Biochemist: The target is an ImmA/IrrE family metallo-endopeptidase from Chloroflexota.

Target sequence: MPATLTKDEEKLITALAEQIIDNYDFHEPPVPIEQILKSPPPNLLGAIDISDLSLVFGIGEHHHEYRMAVARLLYREICRQESINGGNMPYSKEAAHLFAAALLIPQKWIARATRWPWVTLINISEKFQVPEYTMAARLAQLGRNVRGMD

Starting binder: MSFEFEFIKEFLLKTQDNISGQTLKLQFAVFKYTVEEDGYDKKEAQELLELFERIYEKHKKKYDKEVKKFIDSSIKDAKKILKQ

Predicted complex (target, then binder):
Amino acid sequence: MPATLTKDEEKLITALAEQIIDNYDFHEPPVPIEQILKSPPPNLLGAIDISDLSLVFGIGEHHHEYRMAVARLLYREICRQESINGGNMPYSKEAAHLFAAALLIPQKWIARATRWPWVTLINISEKFQVPEYTMAARLAQLGRNVRGMD
Amino acid sequence: MSFEFEFIKEFLLKTQDNISGQTLKLQFAVFKYTVEEDGYDKKEAQELLELFERIYEKHKKKYDKEVKKFIDSSIKDAKKILKQ
């Protein structure tokens, strides 16, 4: 079992992910992580020519796992930048995984998406473009069930 | 086989003739992150690093100094990790 985050750490990490969603004005799944990479927060990764990335994010196997990895990398870079500015964001593999899940599976959007009894793990995972195991873990964390979780 | 590595490999093979420096830097950053922080198959990582190096050597004269500095450093770091 990986090390457990404190509730305060979970709140900080989740709040950061929610702030990013708000700052980029994203409203519905899937979270377009490529737009974050195109215009990243200051001093983070630099601006990226998105033309190549449109090919990547539109096609290819394991796209969902790649998106999760990009989100975890993003968290590590945010933590490095916060350390330079005197910030105090916790870094661990567990924190990076929580950040990636919170960013790509926003709590408010999940609440809305799981209102209907016909929602399945497969359908909601595809809607959010994340791996099924990632979605299942996120739903369990949020205390929600959909068809196909067990 | 790492799903992230398979995705990166497929992307690099599709874009190797014209990939921009910033895009190559991103793929290398994700690769390096995976080698540093996640589980990986050593043989798969070594093969992917070789592919990165071939593509980089083909195009590096076109790339900005910042991109080249990052990739040069990242190749050195990745080789050190994979040698162990």

Structural biologist: All structures and binding effects here are computed predictions, not experimental findings.

Biochemist: After the binder swaps F3W and F11H, does predicted binding go down?

Structural biologist: Yes, sharply. In the first helix, F3 rests against target H62 and E65, and F11 against target D52 and V56. Extra bulk or added polarity may disrupt that fit, but the variant cannot be placed reliably. The starting design remains the parent until something beats it.

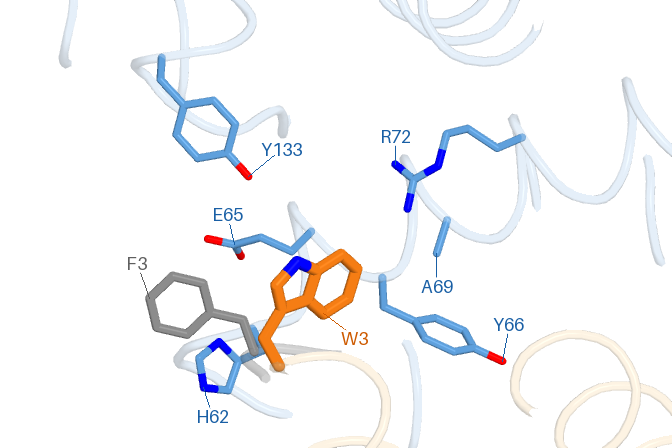
F3W near target H62 and E65, with the old side chain gray, the new orange and target residues blue. Each close-up shows one of several predicted models, with close polar atoms joined by dashes; the description keeps to bonds found in a majority of the models.

Biochemist: Sort T23H with K25F: stronger, weaker or unchanged?

Structural biologist: Much weaker, in the prediction. Both lie in the second helix. H23 hydrogen-bonds to target D52 through its backbone, and F25 trades lysine's bond to the target L45 backbone for contact with target I48 and I50. Binder S20 loses its bond to D52, so the larger residues may be displacing useful contacts.

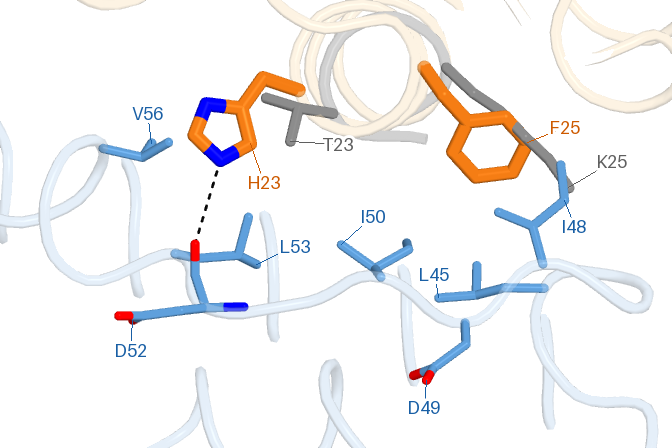
T23H and K25F near target I48, I50 and D52.

Biochemist: Would S20E with Y33R bind any differently from the parent?

Structural biologist: Yes, far more weakly by prediction, with no trustworthy pose. Loop residue S20 bonds to target D52, while Y33, in the second helix, lies against target R72, L73 and R76. Each swap probably brings like charges together.

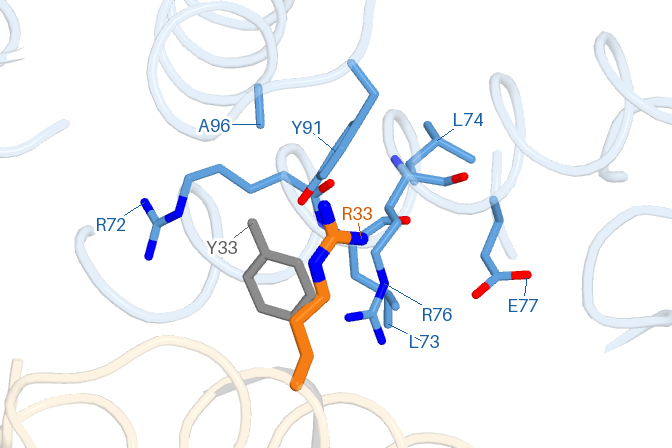
Y33R overlaid on the parent's pose, near target R72, L73 and R76.

Biochemist: Does the F7L, A29E variant bind less well?

Structural biologist: Yes, much less well in the model, which cannot place it. F7 nestles among target V56, H62, H63 and Y66, a space leucine may underfill. A29E also puts charge where alanine grazes the hydrophobic target L73.

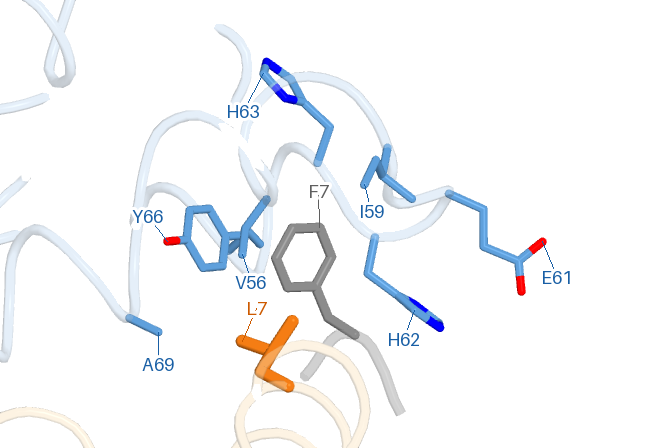
F7L near target V56, H62, H63 and Y66.

Biochemist: With F7L and L26Q, does predicted binding drop?

Structural biologist: Yes, steeply, again without a reliable pose. L26, in the second helix, meets target L37 and I48, greasy partners for a polar glutamine. F7L is a recurring suspect, though never tested alone.

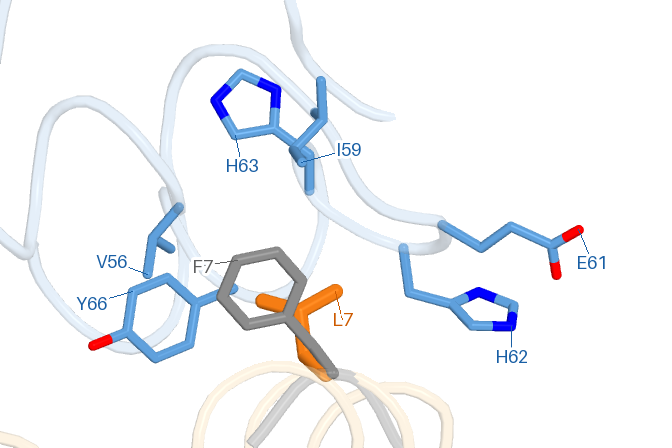
F7L overlaid on the parent's pose, near target H62 and Y66.

Biochemist: Which bin for E4I with I19T: stronger, weaker or unchanged?

Structural biologist: Essentially unchanged, as modelled, so the parent stays. I4 keeps glutamate's contact with target A69 but loses the salt bridge to target R72. Loop position 19 gives up a faint contact with target D52. Neither interaction appears essential.

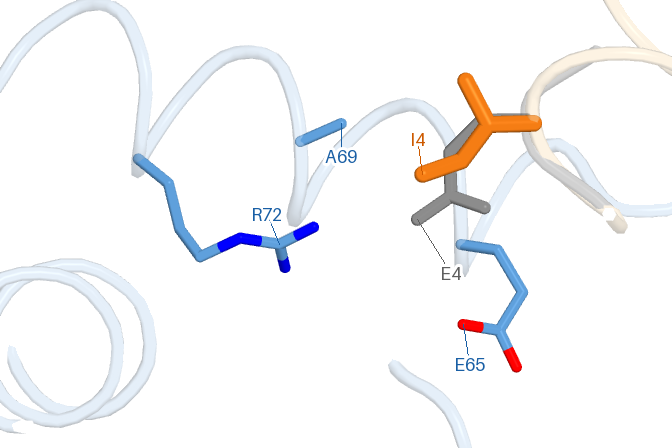
E4I near target A69 and R72.

Biochemist: Would I19F with L26M change binding?

Structural biologist: Yes, it is predicted to be far weaker, and its placement is uncertain. Flexible methionine may fit target L37 and I48 less snugly than leucine, or phenylalanine may crowd the loop near target D52.

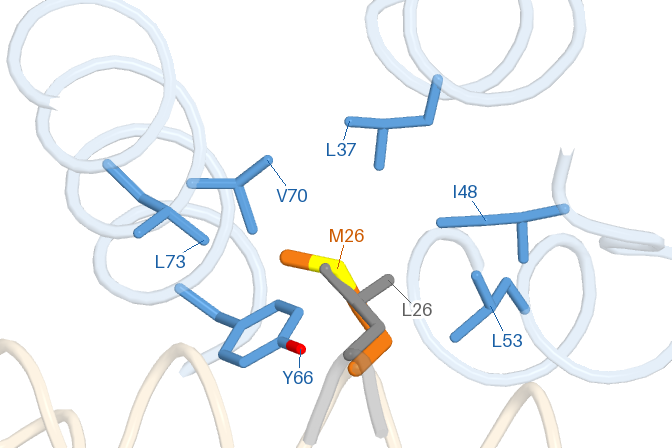
L26M near target L37, I48 and L53.

Biochemist: Is E10R with L26F a poorer binder than the parent?

Structural biologist: Yes, much poorer in the prediction. R10 turns a marginal first-helix contact into a salt bridge with target E61, and F26 additionally reaches target L45, V70 and L73. However, binder E37 switches its salt bridge from target R76 to R72 and loses its backbone bond to target K93. The gains may come at the price of a shifted fit.

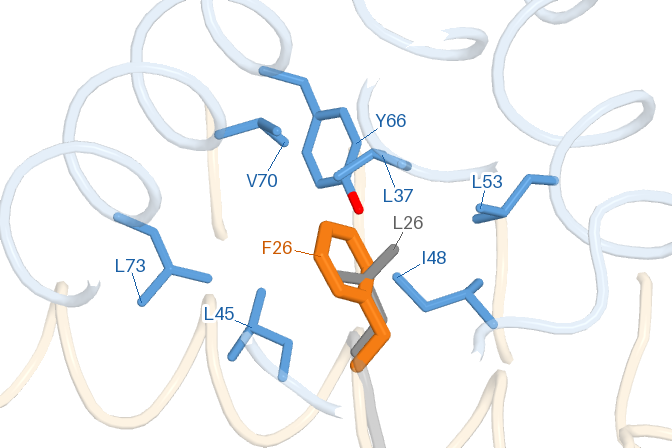
L26F near target L37, I48, V70 and L73.

Biochemist: After Q27L and Y33W, does binding fall?

Structural biologist: Yes, the predicted fall is large, with no dependable pose. Q27, in the second helix, hydrogen-bonds to target Y66, which leucine's side chain cannot do. Tryptophan may also be too broad beside target R72, L73 and R76.

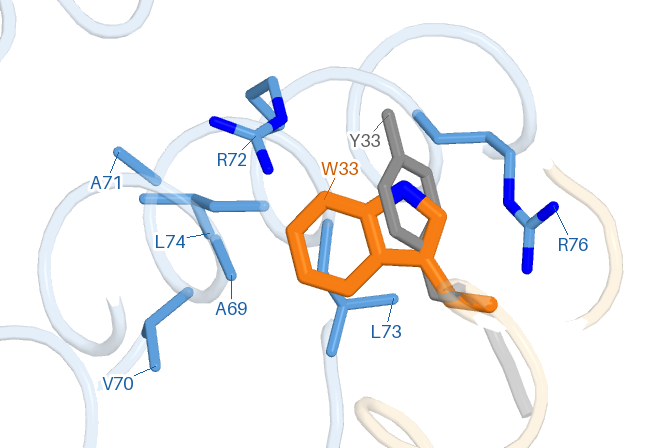
Y33W overlaid on the parent's pose, near target R72, L73 and R76.

Biochemist: Sort K25I with Y33E: stronger, weaker or level?

Structural biologist: Far weaker by prediction, and not reliably placed. Isoleucine cannot make lysine's bond to the target L45 backbone. Glutamate might complement target R72 and R76, but it sacrifices the ring covering them and L73, so charge matching may not suffice.

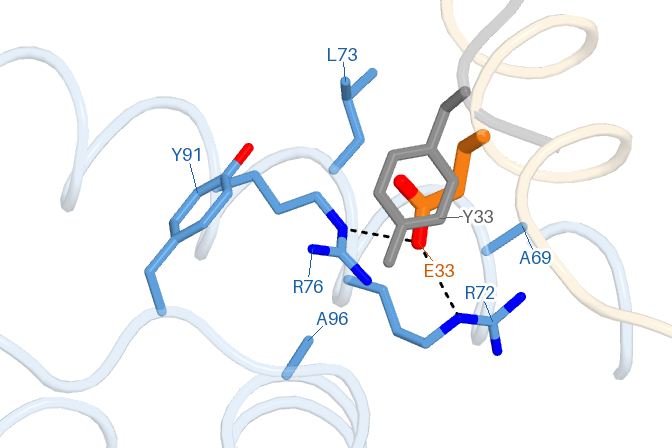
Y33E near target R72, L73 and R76.

Biochemist: Would F7Y with Y33F bind any differently?

Structural biologist: Yes, much more strongly in the model, making it the new parent. Y7 stays against target H62, H63 and Y66 and adds a hydrogen bond to the target V56 backbone. F33 keeps tyrosine's contacts without its hydroxyl. The new bond is a plausible cause, but either swap could contribute.

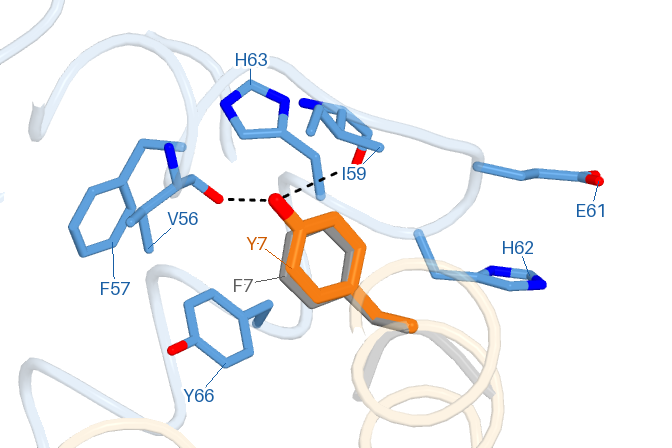
F7Y near target V56, H62, H63 and Y66.

Biochemist: Does a design with F11L, Q22F, Q27Y and E37F bind less well?

Structural biologist: Yes, far less well by prediction, with no credible pose. In the parent, F11 covers target V56 and I59, Q22 meets target D49, and Q27 bonds to target Y66. E37, ending the second helix, pairs with target R76 and bonds to target Y91, which phenylalanine cannot reproduce. The blame cannot be apportioned.

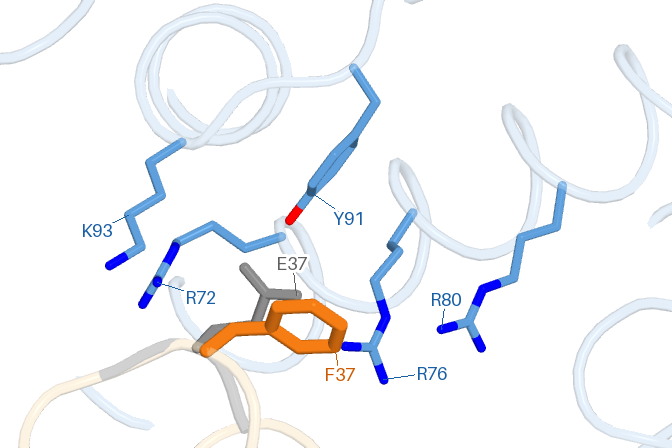
E37F overlaid on the parent's pose, near target R76, Y91 and K93.

Biochemist: With F3K and F33Y, does predicted binding go down?

Structural biologist: Yes, it goes down. K3 keeps contact with target H62 and adds a salt bridge to target E65, while Y33 touches the same residues as phenylalanine. The contacts don't explain the decline.

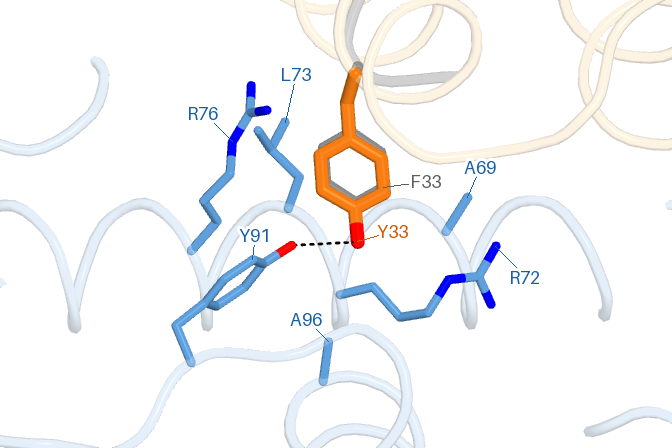
F33Y near target R72, L73 and R76.

Biochemist: Is K14R with D38S stronger, weaker or unchanged?

Structural biologist: Weaker, as computed. R14, in the first helix, leans more fully on target I59 than lysine does. In the loop after the second helix, serine loses aspartate's salt bridge to target R72. That loss may matter, even though binder E4 regains a bridge there.

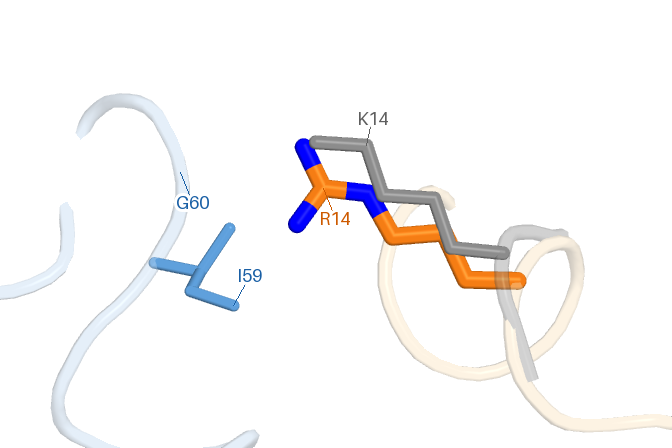
K14R near target I59 and G60.

Biochemist: Would L26I with E37Q bind differently from the parent?

Structural biologist: Yes, far more weakly in the prediction. I26 contacts target L45 instead of L37. Neutral Q37 loses glutamate's links to target R76 and Y91, and the bridge from binder D38 to target R72 disappears too. Both shape and charge may contribute.

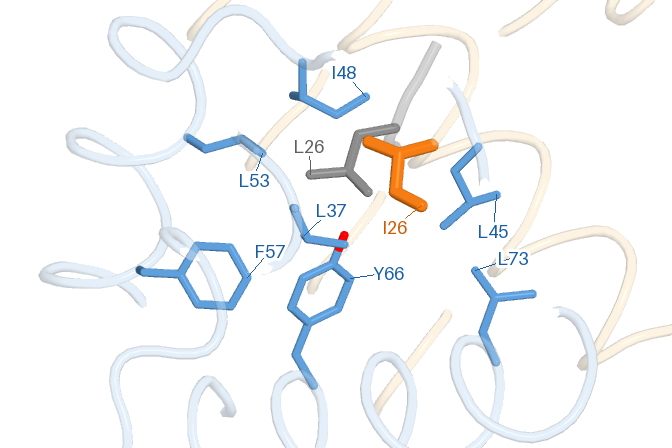
L26I near target L37, L45 and I48.

Biochemist: Does the E6Q, T23V variant bind less well?

Structural biologist: No, it is predicted to bind better and becomes the parent. Q6, in the first helix, preserves glutamate's hydrogen bond to target H62. The parent's T23 only brushes target I50 and V56, whereas similarly sized, nonpolar valine settles against target D52 and V56. Closer packing could explain the gain, though the swaps aren't separated.

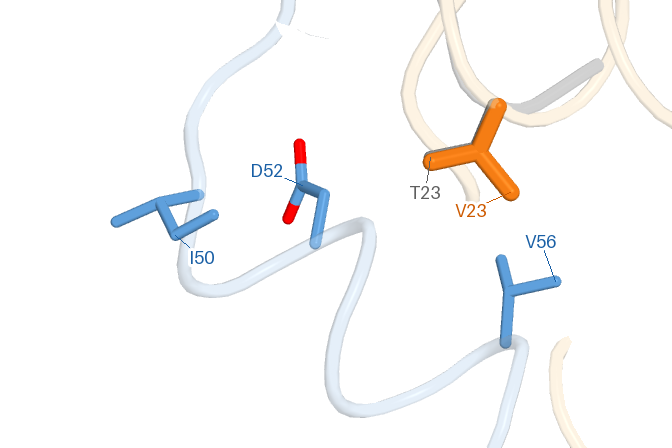
T23V near target I50, D52 and V56.

Biochemist: After F3S and F33Y, does binding drop?

Structural biologist: Yes, the model has it dropping. S3 still meets target H62 and E65, adding a hydrogen bond to H62, and Y33 keeps the ring's contacts. Both designs restoring this tyrosine decline, hinting that its hydroxyl is unwelcome, but both also alter position 3.

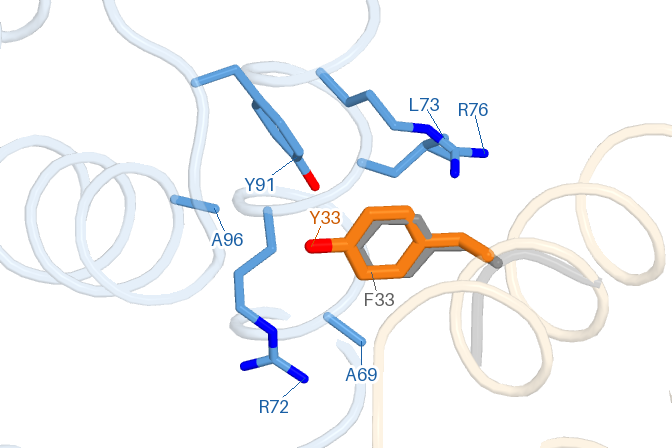
F33Y near target A69, R72, L73 and R76.

Biochemist: Sort Y7I with Q27L: stronger, weaker or level?

Structural biologist: Much weaker by prediction, with no reliable placement. Y7 bonds to the backbone of target V56 and I59, and Q27 bonds to target Y66. Aliphatic side chains can make none of these bonds, and isoleucine also gives up the ring.

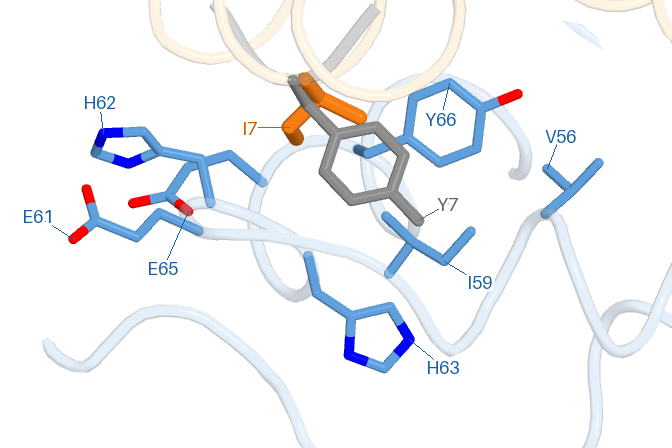
Y7I overlaid on the parent's pose, near target V56, I59 and Y66.

Biochemist: Would F3K, K25R, T34L and A78V together bind any differently?

Structural biologist: Yes, more strongly as modelled, so all are kept. K3 again adds a salt bridge to target E65. R25 trades contact with target L45 for a light touch on G46, L34 newly grazes target A69 and R72, and V78, in the fourth helix, has no steady target contact. The bridge may help, but no swap can claim the gain alone.

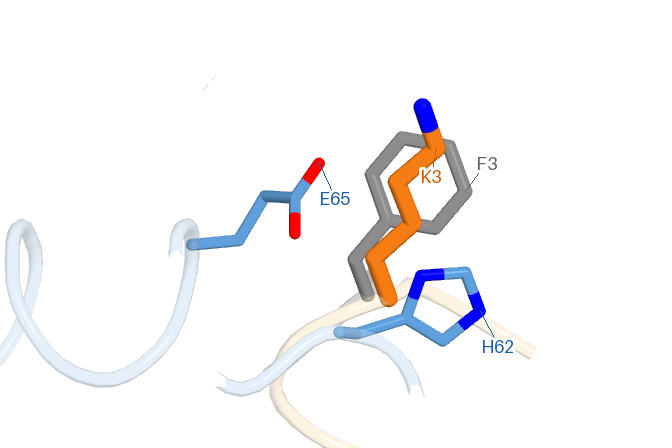
F3K near target H62 and E65.

Biochemist: Which design comes out best overall?

Structural biologist: That last one, predicted to bind far better than the start, with a confidently modelled interface. It carries F3K, E6Q, F7Y, T23V, K25R, Y33F, T34L and A78V.

Final binder: MSKEFQYIKEFLLKTQDNISGQVLRLQFAVFKFLVEEDGYDKKEAQELLELFERIYEKHKKKYDKEVKKFIDSSIKDVKKILKQ

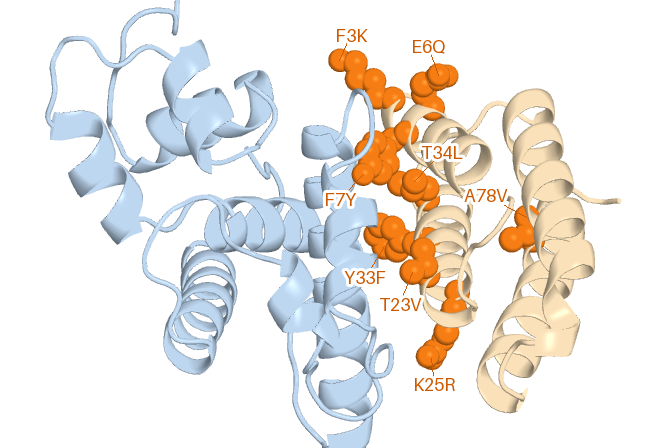
The final complex, with the target pale blue, the binder pale orange and side chains differing from the start as orange spheres.

Biochemist: What does this target want from a binder?

Structural biologist: The predictions favor tyrosine at binder position 7, lying against target H62, H63 and Y66 and bonding to the nearby backbone. They favor nonpolar support from F11 and V23 around target V56, leucine at 26 against target L37 and I48, and phenylalanine at 33 across target R72, L73 and R76. Polar partners complete the interface: S20 for target D52, Q27 for target Y66, acidic E36, E37 and D38 for the target's arginines, and possibly K3 for target E65.

The models argue against aliphatic residues at 7, replacing L26 or Q27, charge or extra bulk at 33, and neutralizing 37 or 38. Since the swaps come in combinations, each of these preferences is an inference.